Substitutions in a minibinder against a Chromobacterium XdhC family protein

The starting design is a 63-residue minibinder that lays its beta sheet against an XdhC family protein from Chromobacterium, possibly a single domain of the full protein. All structures and binding effects described here are calculated, and none has been observed experimentally.

Target sequence: MSAAVRGNDETVLAQTLDWLRQGRRVALLTVLGTYGASPRPPGALAAIRDDGVICGSVSGGCVEDDLRREIAEGGVFGPGPATWVRSFGASVEERQRYRLPCGNSLRVAVETAPDPAQLEALLAAVRQRRCLWRRVDYQDGAAYLLNEGPADAFAEDETGFSCCTARAGGC

Starting binder sequence: GKLLRVWISYKPEGEEIEKIEKKLDEREIEKIIKLLRKLAKHPVYVWIEDKNGRWRRVRVEKE

A model of the two together, with the target as the first chain:
Amino acid sequence: MSAAVRGNDETVLAQTLDWLRQGRRVALLTVLGTYGASPRPPGALAAIRDDGVICGSVSGGCVEDDLRREIAEGGVFGPGPATWVRSFGASVEERQRYRLPCGNSLRVAVETAPDPAQLEALLAAVRQRRCLWRRVDYQDGAAYLLNEGPADAFAEDETGFSCCTARAGGC
Amino acid sequence: GKLLRVWISYKPEGEEIEKIEKKLDEREIEKIIKLLRKLAKHPVYVWIEDKNGRWRRVRVEKE
Repeated sequence: MSAAVRGNDETVLAQTLDWLRQGRRVALLTVLGTYGASPRPPGALAAIRDDGVICGSVSGGCVEDDLRREIAEGGVFGPGPATWVRSFGASVEERQRYRLPCGNSLRVAVETAPDPAQLEALLAAVRQRRCLWRRVDYQDGAAYLLNEGPADAFAEDETGFSCCTARAGGC
Repeated sequence: GKLLRVWISYKPEGEEIEKIEKKLDEREIEKIIKLLRKLAKHPVYVWIEDKNGRWRRVRVEKE
């Protein structure tokens, strides 16, 4: 894992834990895939607090503003824990609004109740340069830690995604 | 069918977020979402209780 990737993961995980300990609601964001030029690879993390404060980045701008609007609409933090995939740039209008080149899109997993114990274990693994896998299932929103995972450090299938703390360059 | 807890939220322009909670079966939920896709002027969020206290989210916009 490159120093930049590890630094971003550490910052986002640590900030998310701090906000959760303060009693805030926090959504953890994971980049799942991009088409075209994107500054964030699959597995990249960000977090958004219940008042729209963001740590990390998934797009570098306009997508984050759209998520803030969704929060204000009551569309992120609902009655309980939820996980879903949000697609950006699916239409011509969205691509123009997000300043995406023609054909570019971004998919982001949103987890509105990330487990602090899992985040602590991930943070420790990042700081220790250990491989620790996290699996997130889309159908029931369950997330769990694993000591093993797919050959690639990030992998998505129809049922969810898996991401290793040592992605993009190994341990 | 089985009744599920459903939370519908939307924000009327210039007002507070409105929230409606109901218990509905899957057929009723599908019908409501279909109607909302045709009638809604602003995004509507339909939250549907799933297993183990977790929720699914459906974002509904006018088609």

The sheet covers a glycine- and proline-rich target loop running from G74 to P81. Binder W7, W47 and W55 lie against this loop, S9 hydrogen bonds to its backbone at G74, and W55 makes a backbone-to-backbone hydrogen bond with P81. On one flank, binder K11, I17, Y45, R57 and R59 meet the acidic end of a target helix at E70 and E73. On the other, binder R54 reaches target T83, D140 and G141. Each variant is compared with the parent, the best design so far, and all substitutions are in the binder.

The first variant combines Y45->N in strand 3 with R54->M in strand 4, and it comes out behind in the prediction. N45 trades the tyrosine's hydrogen bond to target E73 for one to that residue's backbone. M54 stays beside target P81 and G141 but cannot make the arginine's hydrogen bonds to T83, D140 and G141. Losing these polar links may be the cost, though the two substitutions are not separated.

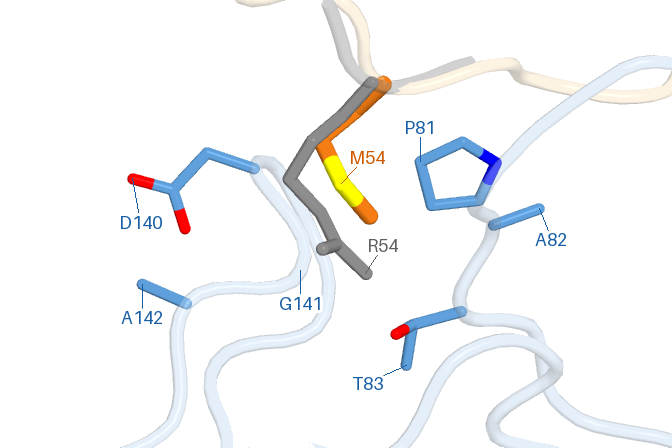
R54->M near target P81, T83, D140 and G141, with the old side chain gray, the new one orange and target residues blue. In every panel, a dashed line is a polar contact in that particular model; some don't hold up in repeat predictions, and the text doesn't count them.

W7->L together with W47->L is strongly disfavored by the calculation. In the parent, W7 rests on target P79 and W47 spreads across G75, V76, G78, P79, A82 and W84. With both leucines, the binder has no reliable placement. Flat rings suit the exposed backbone of a glycine-rich loop, so removing both probably takes away too much of the matching surface.

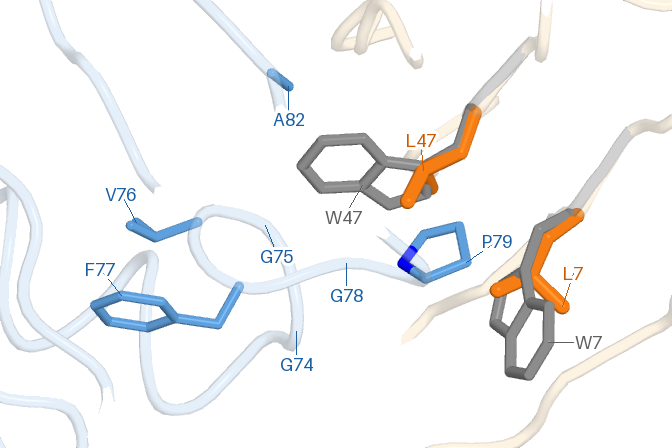
W47->L and W7->L, overlaid on the parent's pose, near target G75, V76, G78 and P79.

Y45->L with R59->V is predicted to be neutral. L45 still touches target G75 but loses the hydrogen bond to E73, and V59 gives up the salt bridges to E70 and E73. Those polar contacts appear dispensable, perhaps because water solvates these groups about as well. The parent is kept.

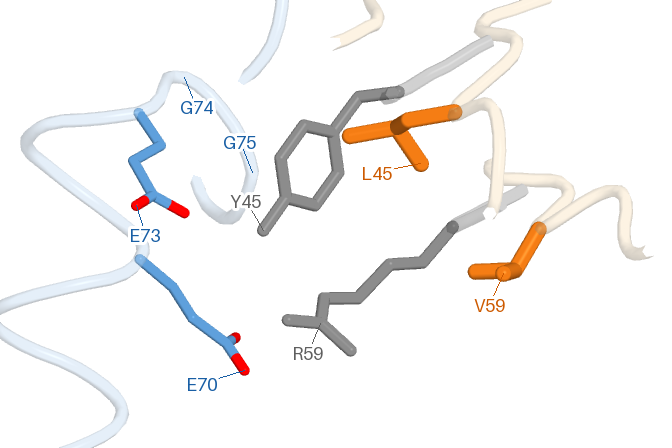
Y45->L and R59->V beside target E70, E73, G74 and G75.

R54->E, made alone, is a much poorer predicted binder. The arginine's contacts with target P81, T83, D140 and G141 vanish, and the glutamate only grazes Q139. Neighboring binder W55 also loses its backbone hydrogen bond to P81. A carboxylate cannot donate hydrogen bonds to backbone carbonyls and may be repelled by D140, which could loosen this edge of the interface.

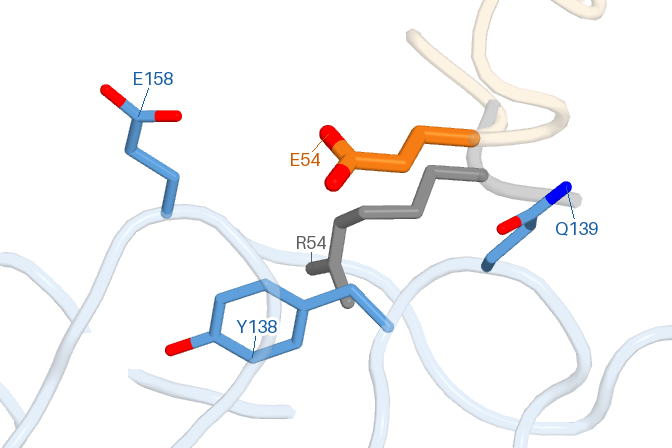
R54->E near target Y138, Q139 and E158, with the old binder overlaid on the new pose.

With W55->E, the design falls far behind in the prediction. The tryptophan lies over target P79 and G80 while its backbone pairs with P81, whereas the glutamate variant cannot be docked with any certainty. A charged group is probably a poor replacement for a ring covering this nonpolar stretch.

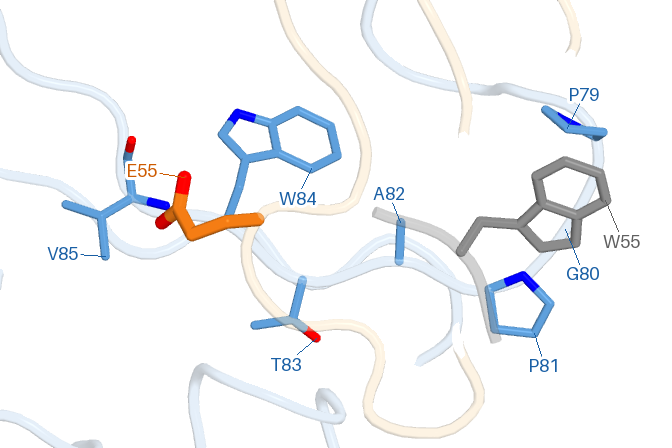
W55->E, overlaid on the parent's pose, near target P79, G80 and P81.

R59->Y makes no appreciable difference in silico. The tyrosine has no lasting contact with the target, so the salt bridges to E70 and E73 go, as does an unfavorable approach to target R86. These effects may offset each other, and the result again suggests that position 59 contributes little.

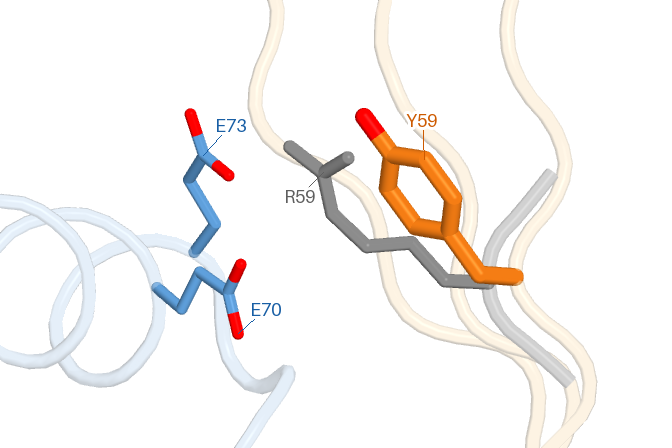
R59->Y beside target E70 and E73.

The calculation rates S9->L with R54->H about level with the parent. L9 replaces a hydrogen bond to the backbone of target G74 with nonpolar contact. H54 fits against target P81, A82, T83, D140 and G141 and hydrogen bonds to the T83 backbone. Histidine may stand in for arginine because, unlike methionine or glutamate, it can still donate a hydrogen bond.

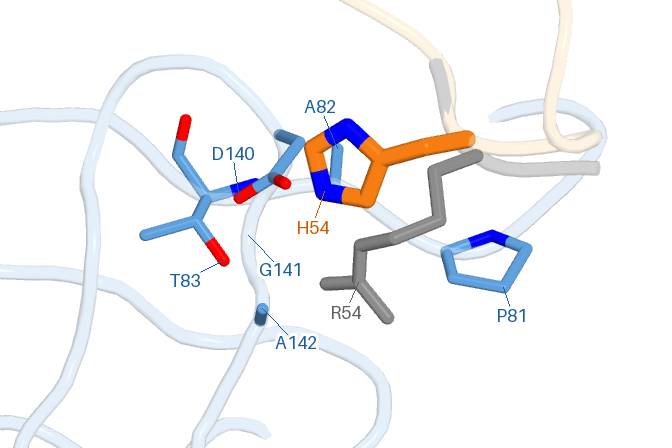
R54->H among target P81, A82, T83, D140 and G141.

W55->L underperforms in silico. Leucine keeps contact with target P79 and G80, but the backbone hydrogen bond to P81 is lost, along with the one from binder S9 to G74. Since leucine has the same backbone groups, the tryptophan ring probably helps hold the strand where it can pair. Hydrophobicity alone seems insufficient here.

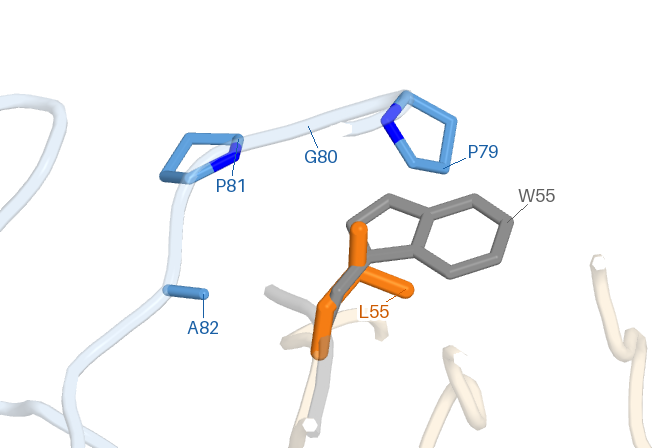
W55->L against target P79, G80, P81 and A82.

The prediction is essentially unchanged by R57->I in strand 4. Isoleucine keeps the contact with target W84 while dropping the salt bridge to E70, the hydrogen bond to the G75 backbone and the repulsion from R86. Binder I17, Y45 and W47 gain contacts with the target loop, which may compensate. A positive charge is apparently optional at this position.

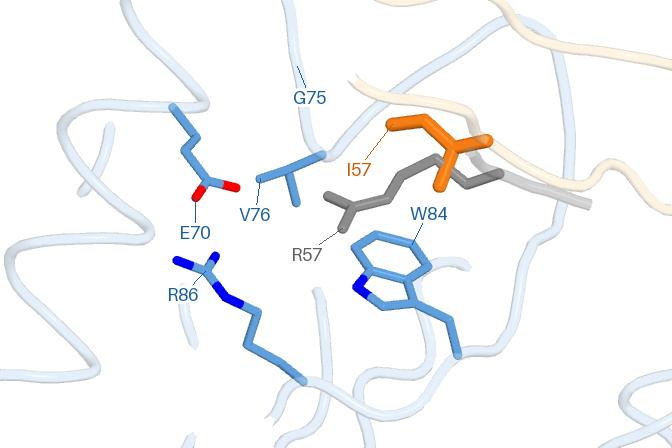
R57->I near target E70, G75, W84 and R86.

Pairing W7->L with R57->E gives a poorer predicted binder. E57 forms a salt bridge with target R86, but it sits near the like charge of E70 and no longer touches W84 or G75. The binder shifts, moving position 7 from target P79 to G80 and bringing S9, I17 and K19 onto P79. The new salt bridge does not rescue this arrangement, and either substitution could have caused the slip.

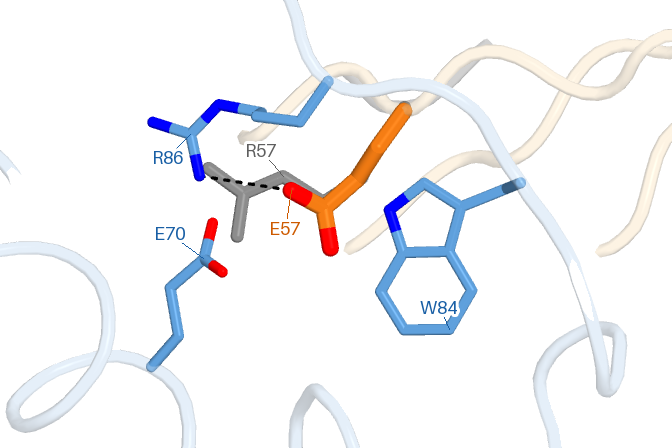
R57->E near target E70, W84 and R86, with the old binder overlaid on the new pose.

W7->E combined with W47->F is favored by the calculation and becomes the new parent. E7 still lies against target P79. F47 covers G75, V76, G78 and P79, no longer reaching A82 or W84, and binder I17 gains contact with G74. Set beside the double leucine variant, this suggests that an aromatic ring at 47 matters more than one at 7. The smaller ring may seat the loop better, but the contacts do not clearly explain the gain, and neither substitution can be credited alone.

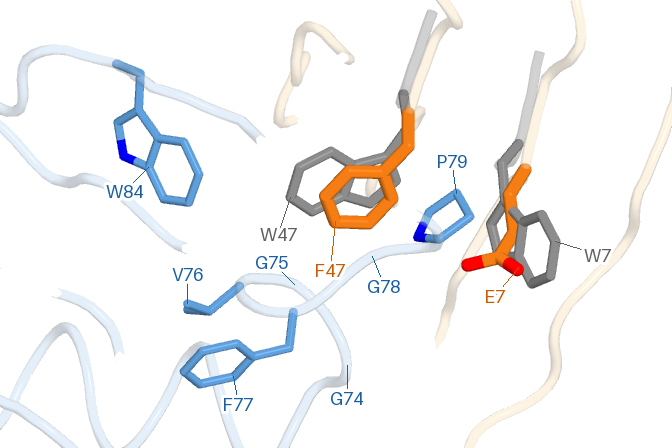
W47->F and W7->E along the target loop from G74 to P79, with W84 nearby.

On this parent, W55->H with R57->I is predicted to be severely deleterious. No dependable pose emerges to replace the contacts of W55 with target P79 to P81 and of R57 with E70, G75 and W84. Because R57->I was tolerated earlier, the smaller, more polar ring at 55 is the likelier cause. That earlier parent had W47, however, whose own contact with W84 may have cushioned the change.

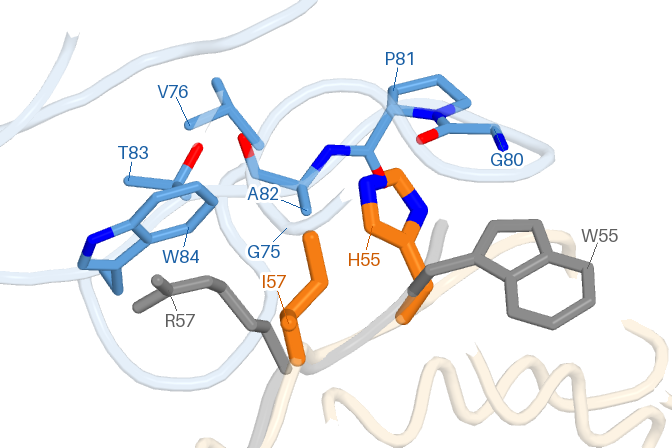
W55->H and R57->I, overlaid on the parent's pose, near target G75, G80, P81 and W84.

D50->R, in strand 3, outperforms the parent in silico and is carried forward. The aspartate only brushes target Q139, whereas the arginine hydrogen bonds to its backbone and leans on D140. Binder N52 gains a hydrogen bond to the D140 backbone, while R54 loses its bonds to T83 and D140 and now touches A142. Replacing a short acid with a long, positive donor plausibly suits this acidic loop, although no salt bridge is modelled.

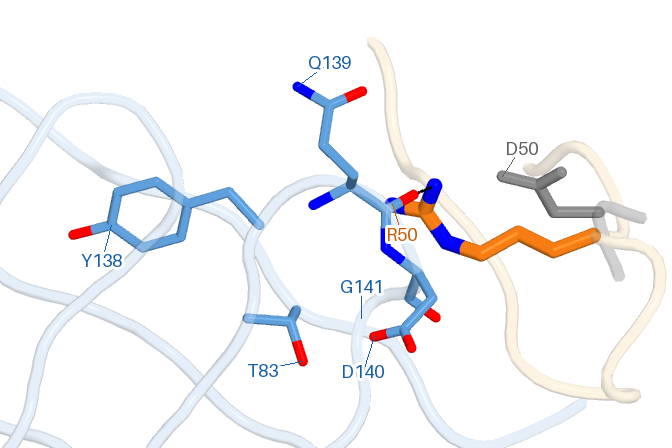
D50->R near target Y138, Q139, D140 and G141.

K19->R with R59->K comes out neither ahead nor behind. In strand 2, K19 sits near the like charge of target R25, while R19 hydrogen bonds to the G74 backbone. Binder S9 loses its bond to that same residue, so one link seems simply to replace another. K59 preserves the salt bridge to target E70.

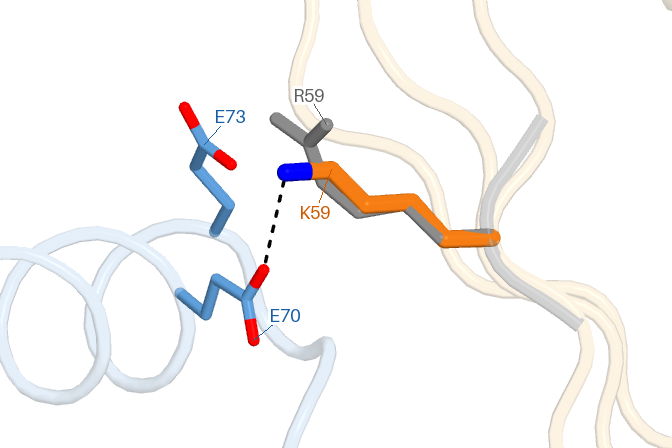
R59->K beside target E70 and E73.

S9->V with R59->K is likewise neutral in the prediction. V9 rests against target G74 without the serine's hydrogen bond, and K59 again pairs with E70. Binder R50 adds a hydrogen bond to the backbone of target Y138, with no evident benefit. As with leucine earlier, a nonpolar side chain seems acceptable at position 9.

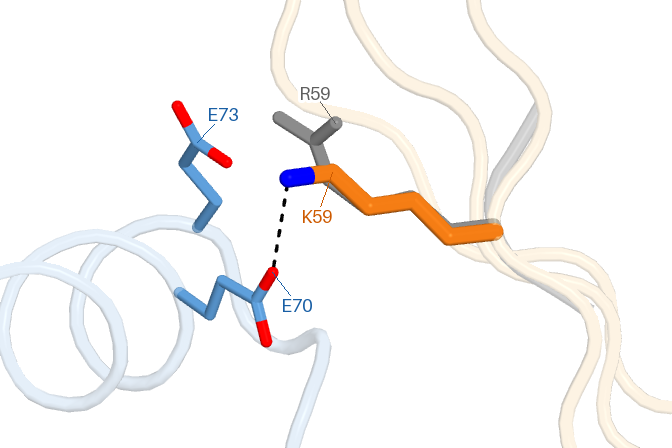
R59->K with target E70 and E73 alongside.

The calculation is indifferent to L36->I. This position lies in the binder's helix, and neither side chain makes a stable contact with the target. A conservative swap away from the interface would be expected to matter little.

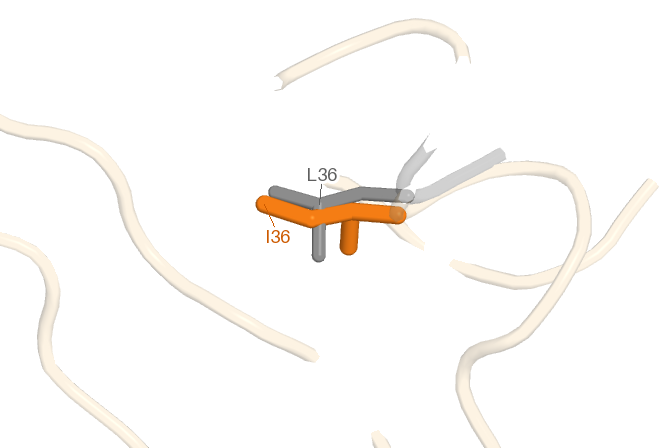
L36->I, with no target residue close enough to be drawn.

E7->A plus R57->E is heavily disfavored by the calculation. The parent's E7 touches target P79 and its R57 engages E70, G75 and W84, but the variant's position on the target is unresolved. Both variants containing E57 fall behind, consistent with repulsion from target E70. Both also change position 7, so the glutamate's role remains an inference.

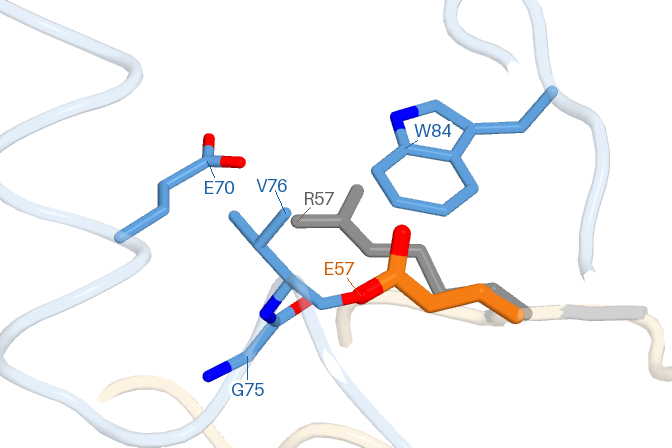
R57->E, overlaid on the parent's pose, near target E70, G75, V76 and W84.

K19->R on its own leaves predicted binding about where it was. The arginine moves clear of target R25 and only skims G74 and F77. Binder S9 again loses its hydrogen bond to G74, while R50 gains one to the Y138 backbone. These small exchanges appear to balance, and the parent stays.

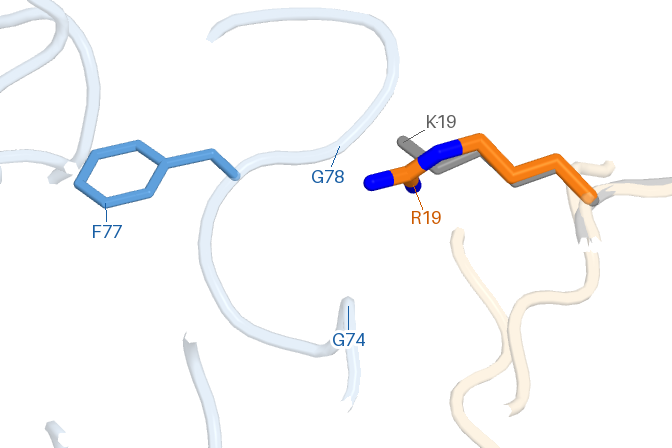
K19->R near target G74, F77 and G78.

I17->N with R59->H comes out behind in the prediction. The loop residue I17 lies against target E73 and G74, whereas N17 keeps E73, loses G74 and hydrogen bonds to the A72 backbone. H59 scarcely reaches E70 and forms no salt bridge. Since position 59 tolerated losing that bridge in the starting design, the loss of nonpolar contact at 17 is the likelier cause, though it is not tested alone.

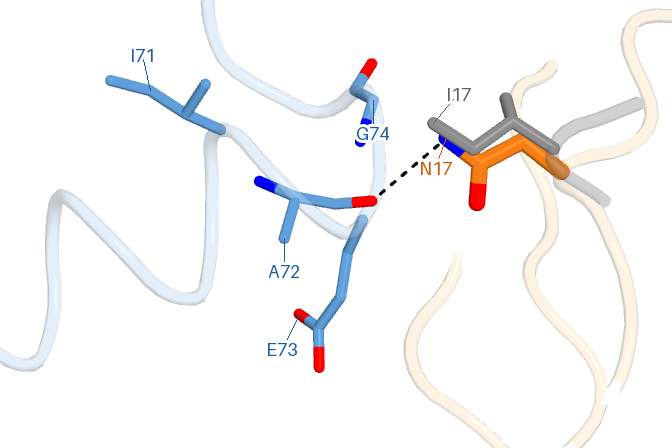
I17->N near target I71, A72, E73 and G74.

The best design overall carries W7->E, W47->F and D50->R. It is a far better predicted binder than the starting design, and its interface is modelled with confidence.

Final binder sequence: GKLLRVEISYKPEGEEIEKIEKKLDEREIEKIIKLLRKLAKHPVYVFIERKNGRWRRVRVEKE

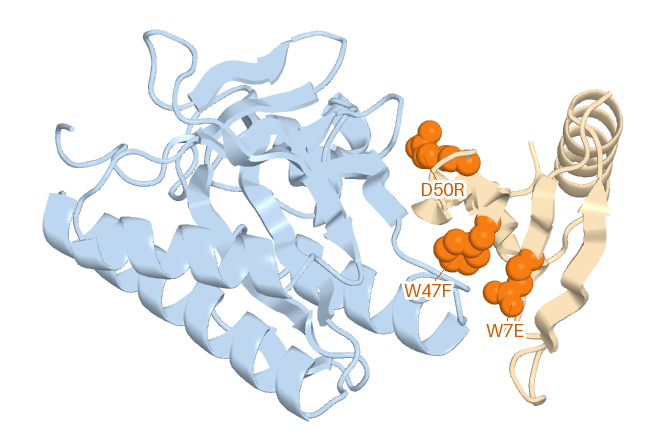
The whole final complex, with the target pale blue, the binder pale orange and side chains that differ from the start shown as orange spheres.

The predictions favor a binder that covers the target's G74 to P81 loop with aromatic rings. Tryptophan at binder position 55 is preferred over every replacement tried, probably because it covers P79 and G80 while supporting the backbone pairing with P81. Phenylalanine at 47 does well together with glutamate at 7. At the target's Q139 to G141 loop, the calculations favor hydrogen-bond donors, with arginine at 50 and arginine at 54, where histidine also appears tolerated.

Near the target helix, the predictions lean toward keeping isoleucine at 17 and a residue at 57 that reaches W84, either arginine or, in the starting design, isoleucine. Positions 9, 19, 45 and 59 accept some variation, and the salt bridges to target E70 and E73 seem to add little. The calculations argue against acidic side chains at 50, 54, 55 and probably 57, against shrinking W55, and against replacing the rings at both 7 and 47 with leucine.